Engineer: The target is the divalent-cation tolerance protein CutA from Actinomycetota: MTDQPDICEVVITAPDEAWLLAFTRQLVERRLAACGHHASIRSIYTWQHSIEAHQETRVALHTRAEHVPAIIETTNNQHPYEVPCVIATPIIHANPEYAQWIIDSTNDPT

The starting design is a 70-residue minibinder: PTAEERRLKKAAMAREYAKELVKKTKDKRVKEHAKLFLKALKAGDYAAVKSLLDYIVRRYLVLKRELAQQ

Predicted complex (target, then binder):
């Protein structure tokens, strides 16, 4: 029987793909995240009483819940937006070997 | 850094984006808001700066993608 850290998916969106890819690389290199899965997205939102629609980029990171505050702080420091989308959702169940890989990949973050 | 230091750094970057938007965008509404952002920044109206910053960043990246497809 092992105690396993809680794991989370963290979603970050951004307007620039190259920036977000580089940002994900940084987080993985620092072991703040195990991986990031990227996709192009269409963002729809209201701004100043108008509906806006734009192409953006999105990453889903897999990491430990305990790393989420550092990811949020890093995002706030480096993201081009004043109020970036960075949100975390718990992973309530996962392939056990994948969950262990997330944990092993996020030991001793820098 | 503090929230204020982050905001100042982002505003400085967005100032350059807004200048390019004023110069190059064909969208009159975007150009008007870029001018308002520059005016707010010069006047130290940081509530207005905060409310416009993400819009300016986003529209700059849209412009850059449009120009790259030419």
């Amino acid at each position: 029987m092992t105690d396993q850290p809680d794991i989370c998916e963290v979603v970050i969106t951004a307007p620039d793909e190259a920036w977000l890819l580089a940002f994900t690389r940084q987080l993985v290199e620092r072991r703040l995240a195990a991986c990031g899965h990227h996709a192009s997205i269409r963002s729809i939102y209201t701004w100043q009483h108008s509906i806006e629609a734009h192409q953006e980029t999105r990453v889903a990171l897999h990491t430990r819940a305990e790393h989420v505050p550092a990811i949020i702080e890093t995002t706030n420091n480096q993201h081009p937006y004043e109020v970036p989308c960075v949100i975390a959702t718990p992973i309530i169940h996962a392939n056990p070997e994948y969950a262990q890989w997330i944990i092993d990949s996020t030991n001793d973050p820098t | 850094p503090t929230a204020e230091e982050r905001r100042l750094k982002k505003a400085a970057m967005a100032r350059e984006y807004a200048k390019e938007l004023v110069k190059k965008t064909k969208d009159k509404r975007v150009k008007e808001h870029a001018k308002l952002f520059l005016k707010a920044l010069k006047a130290g109206d940081y509530a207005a700066v905060k409310s416009l910053l993400d819009y300016i960043v986003r529209r700059y990246l849209v412009l850059k993608r449009e120009l790259a497809q030419q």

Which part of CutA is the site?

Analyst: It spans strand residues Y45, W47, S50, E52 and H54 to E56, helix residues N76 and N77, and loop residues P15, D16, Q48 and H79 to V83. All structures and outcomes here are computed predictions, and real binding may differ. Each trial compares a binder mutation with the reference, the best design so far. That is initially the starting design, which has no reliable placement on CutA.

Engineer: Is R6P, in helix 1, likely to strengthen binding?

Analyst: No, it is probably neutral. Neither version has a dependable pose, so there are no contacts to interpret.

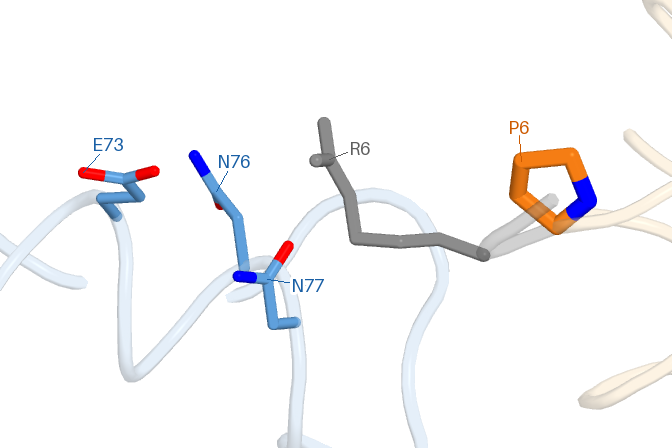
R6P, with the old side chain in gray, the new one in orange, and target residues E73, N76 and N77 in blue. The close-ups each come from a single predicted structure, whose polar contacts are dashed; only those that persist from model to model count as bonds in the text.

Engineer: Does K10S, in the same helix, reduce predicted affinity?

Analyst: Yes, it does. Serine gives up lysine's reach and charge, but with the pose still uncertain, the cause is unclear.

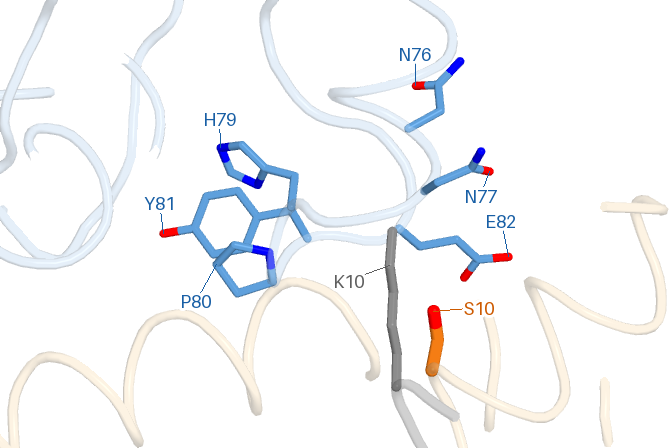
K10S with target residues N76, N77 and H79 to E82.

Engineer: After V57I, in helix 3, is binding expected to be more or less avid?

Analyst: Less avid, it seems. Isoleucine adds just one carbon, and there is no trustworthy interface to explain the drop.

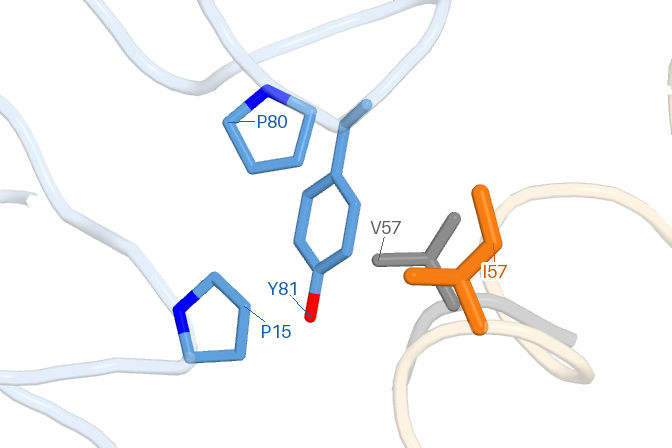
V57I with target residues P15, P80 and Y81.

Engineer: Is D54L, also in helix 3, likely to strengthen binding?

Analyst: No, it probably weakens it. A hydrophobic side chain replaces an acidic one, but the placement remains too uncertain to say why that hurts.

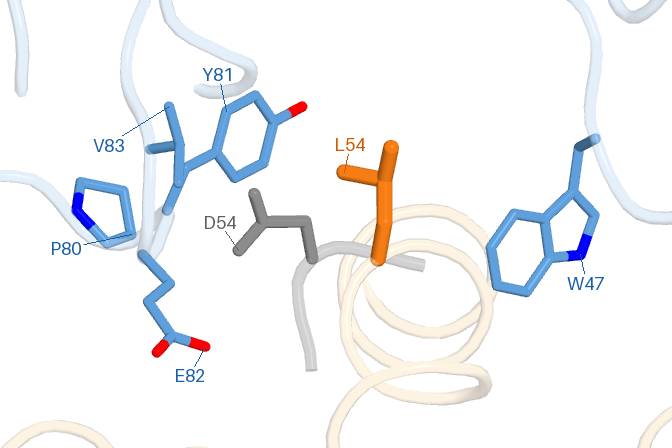
D54L with target residues W47 and P80 to V83.

Engineer: Does R29Y, in helix 2, lower modelled affinity?

Analyst: No, it leaves it about as is, still without a settled pose. The starting design remains the reference.

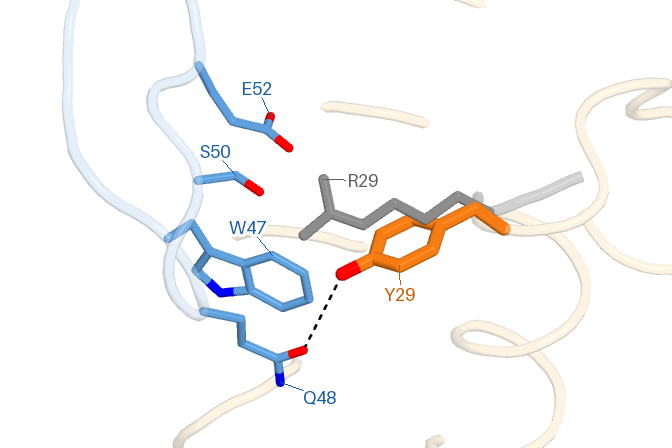
R29Y with target residues W47, Q48, S50 and E52.

Engineer: After L61Y, in helix 3, is predicted binding tighter or looser?

Analyst: Far tighter. The binder now takes a well-defined position, with Y61 against target P15 and D16. A flat aromatic ring plausibly suits the proline better than branched leucine does. This variant becomes the reference.

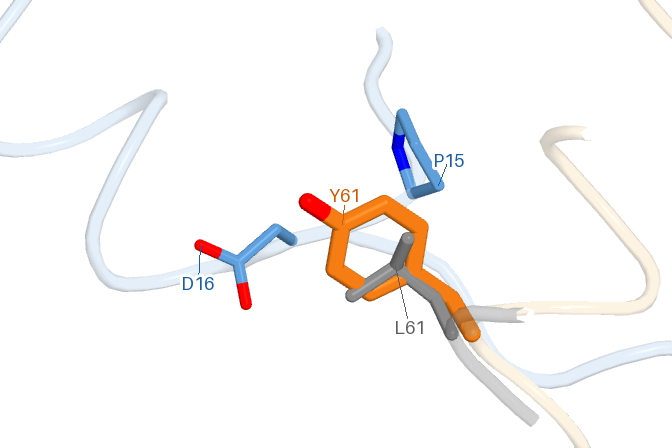
L61Y with target residues P15 and D16.

Engineer: Is K10E likely to strengthen binding?

Analyst: In this reference, K10 hydrogen-bonds to the target backbone at N76, H79 and Y81, and rests against Y81. The mutation probably weakens binding greatly, and the pose becomes unreliable again. Lysine can donate hydrogen bonds to several carbonyl oxygens, whereas glutamate cannot and may also be repelled by target E82.

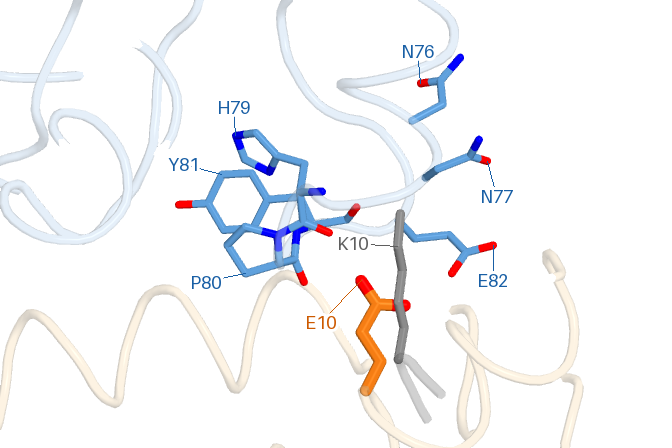
K10E with target residues N76, N77 and H79 to E82.

Engineer: Does R7L reduce predicted affinity?

Analyst: R7, in helix 1, only grazes target E82. Replacing it raises predicted affinity. L7 packs against E82, perhaps fitting the carbon portion of that side chain better than flexible arginine does. The reference is now R7L+L61Y.

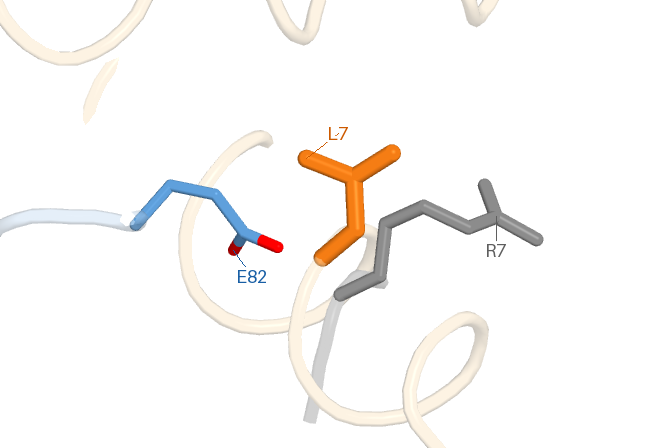
R7L with target residue E82.

Engineer: After R6K, should we expect more or less avid binding?

Analyst: R6 lies against target N77 and hydrogen-bonds to it. With lysine, modelled binding is less avid. K6 keeps both interactions, but binder P1 loses its contact with N77. Arginine may seat the start of the helix better, though only in a docked binder, since R6P is neutral in the starting design.

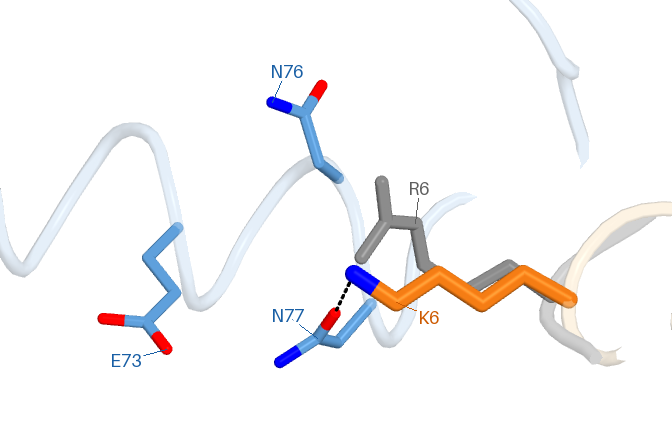
R6K with target residues E73, N76 and N77.

Engineer: Is Y61F likely to improve binding?

Analyst: Y61 sits on target P15 and D16, and the swap is probably neutral. F61 keeps both contacts, suggesting that the ring matters more than the hydroxyl. The reference keeps tyrosine.

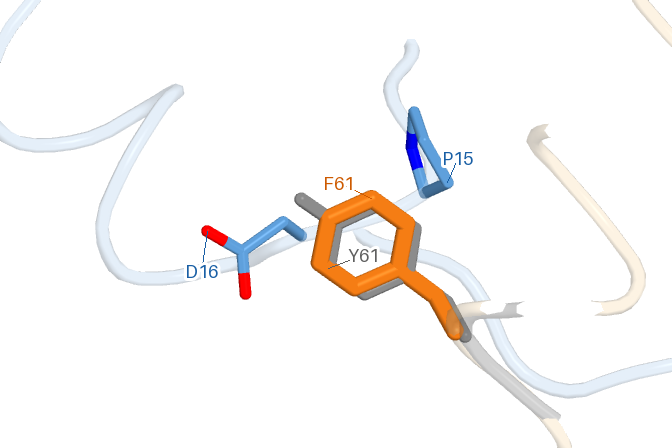
Y61F with target residues P15 and D16.

Engineer: Does D54L reduce predicted affinity in the current reference?

Analyst: Here D54 packs against target Y81 and E82 and hydrogen-bonds to the backbone of E82 and V83. Yes, predicted affinity falls sharply. Leucine keeps only the Y81 contact. Binder L7 also loses target E82, and binder H33 its bond to target Q48. New contacts, binder V57 on target P80 and a salt bridge from binder K64 to target D16, do not compensate. Aspartate probably anchors this loop by accepting hydrogen bonds from backbone NH groups, which leucine cannot do.

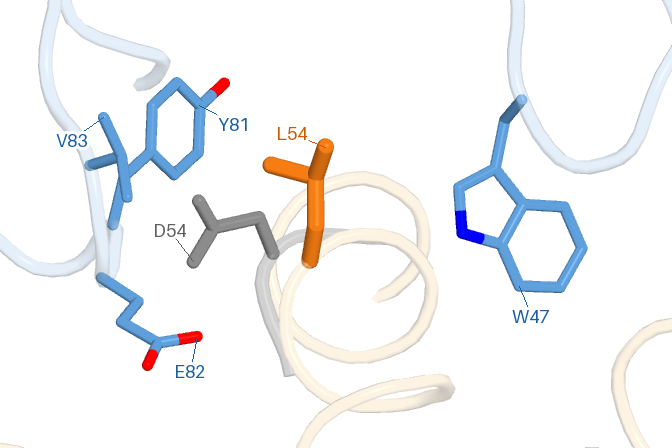
D54L with target residues W47, Y81, E82 and V83.

Engineer: After M13Q, is modelled binding stronger or weaker?

Analyst: M13, in helix 1, leans on target P80. Predicted binding looks unchanged. Q13 makes no consistent target contact, so methionine's packing seems to contribute little.

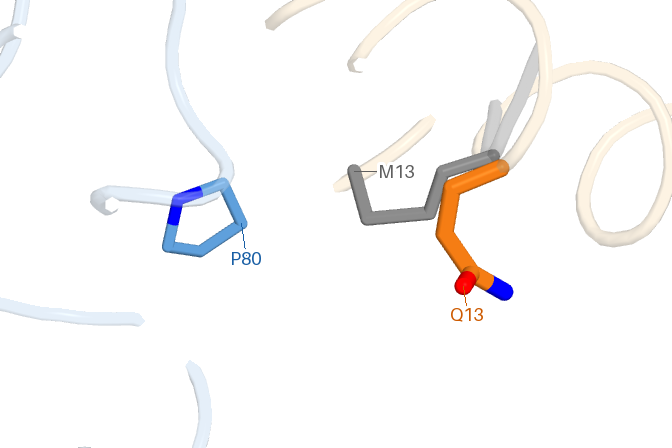
M13Q with target residue P80.

Engineer: Is H33N likely to strengthen binding?

Analyst: H33, in helix 2, touches target W47 and hydrogen-bonds to Q48. The mutation is probably neutral. N33 keeps the W47 contact without the hydrogen bond, which therefore appears dispensable.

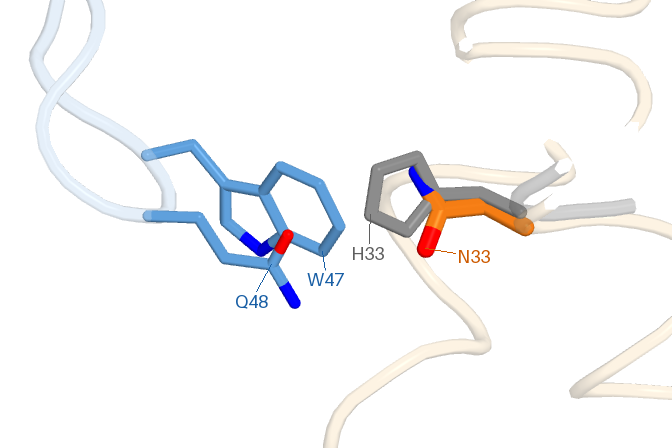
H33N with target residues W47 and Q48.

Engineer: Does R29L lower expected affinity?

Analyst: R29 has a hydrogen bond to target S50 and a salt bridge with E52. No, expected affinity stays about level, although L29 has no lasting target contact. Those polar interactions may barely outweigh interactions with water, and R29Y is also tolerated in the starting design.

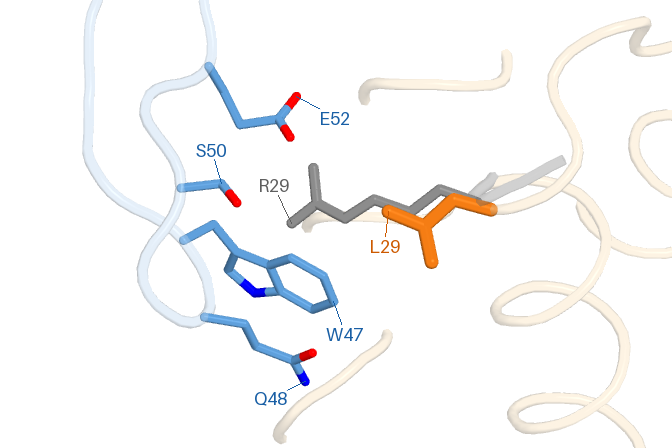
R29L with target residues W47, Q48, S50 and E52.

Engineer: After L52Q, is the binder predicted to bind more or less avidly?

Analyst: L52, in helix 3, rests on target W47. Apparently neither, as computed binding hardly moves. Q52 only brushes the tryptophan, so this contact is probably peripheral.

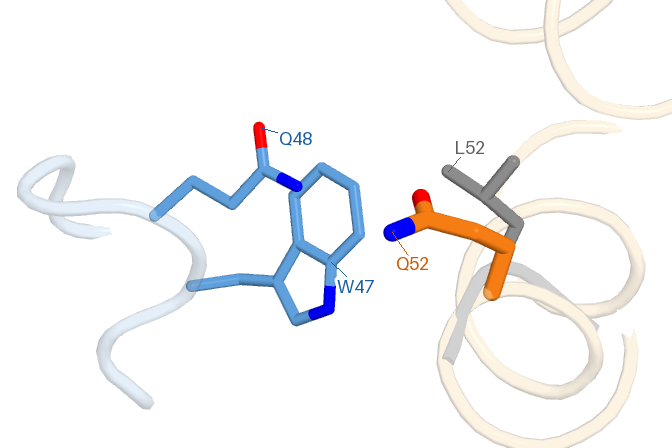
L52Q with target residues W47 and Q48.

Engineer: Is V62Q likely to tighten binding?

Analyst: V62, in helix 3, packs against target H54. The change is probably neutral. Q62 hydrogen-bonds to that histidine instead, possibly an even trade. The reference is still R7L+L61Y.

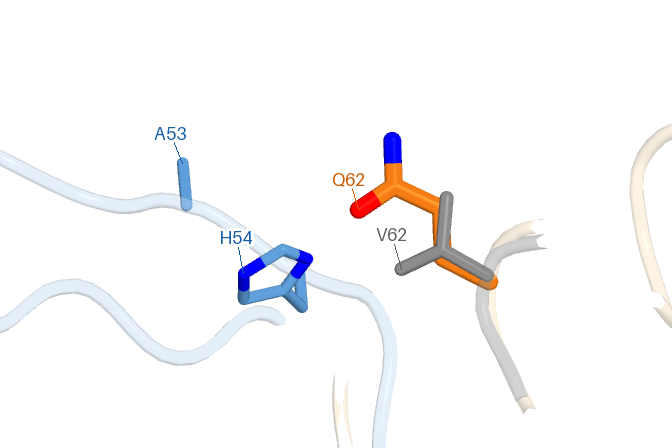
V62Q with target residues A53 and H54.

Engineer: Does Y55T reduce modelled affinity?

Analyst: Y55, in helix 3, lies against target W47. No, the mutation raises modelled affinity. T55 still touches W47, and binder R29 and V30 now pack there too, while binder L52 loses that contact and H33 loses its bond to target Q48. The smaller side chain may let helix 2 close in on the tryptophan. Y55T joins the reference.

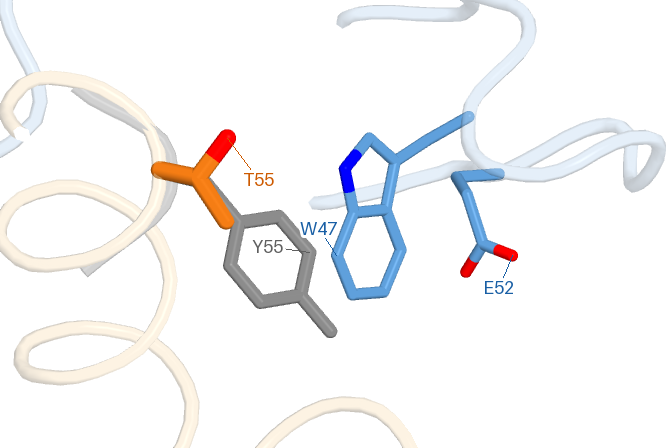
Y55T with target residues W47 and E52.

Engineer: After K10N, is predicted binding more or less avid?

Analyst: K10 still bonds to the target backbone at N76, H79 and Y81. With asparagine, predicted binding is less avid. N10 hydrogen-bonds to target E82 instead, while binder R6 gains a bond to the target's N76 backbone and binder L53 meets E82. Asparagine, like serine and glutamate, lacks the long, positively charged arm that those backbone oxygens seem to need.

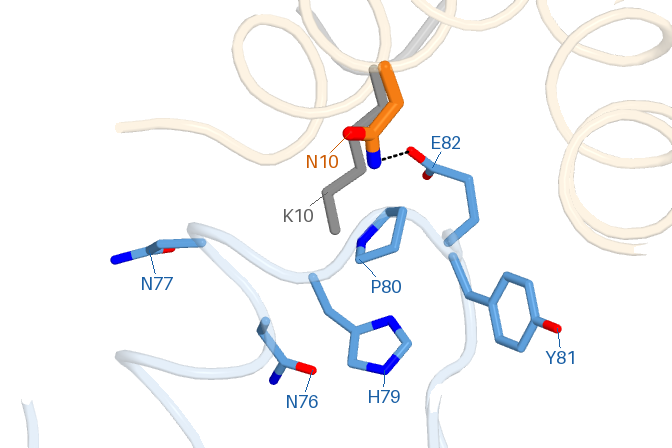
K10N with target residues N76, N77 and H79 to E82.

Engineer: Which design ranks highest overall?

Analyst: R7L+Y55T+L61Y has a confidently modelled interface and is predicted to bind far better than the start. Its sequence is: PTAEERLLKKAAMAREYAKELVKKTKDKRVKEHAKLFLKALKAGDYAAVKSLLDTIVRRYYVLKRELAQQ

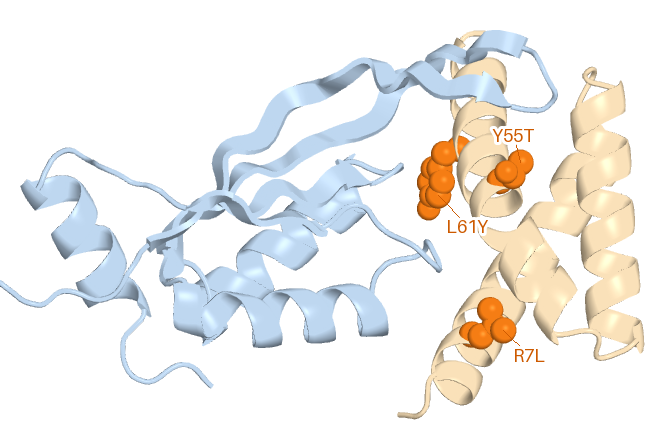
The final complex, with CutA in pale blue, the binder in pale orange, and the side chains of R7L+Y55T+L61Y as orange spheres.

Engineer: What does this target want from a binder?

Analyst: The predictions favor three main anchors on the binder. Position 61 needs an aromatic ring, tyrosine or phenylalanine, against target P15 and D16. Lysine at 10 bonds to the target backbone at N76, H79 and Y81, and aspartate at 54 does so at E82 and V83.

In support, they favor arginine over lysine at 6 beside target N77, leucine at 7 against target E82, and compact threonine over bulky tyrosine at 55 beside target W47. Binder positions 13, 29, 33, 52 and 62 tolerate the substitutions tried, so a visible contact need not be an important one. Binder K50, R58, R59 and R65 also meet the target, but no trial tests them.

Above all, the predictions argue against an acidic residue at 10 and leucine at 54 or 61. Short polar side chains at 10 also fare worse, as does isoleucine at 57, though that is tested only in a design with an uncertain pose.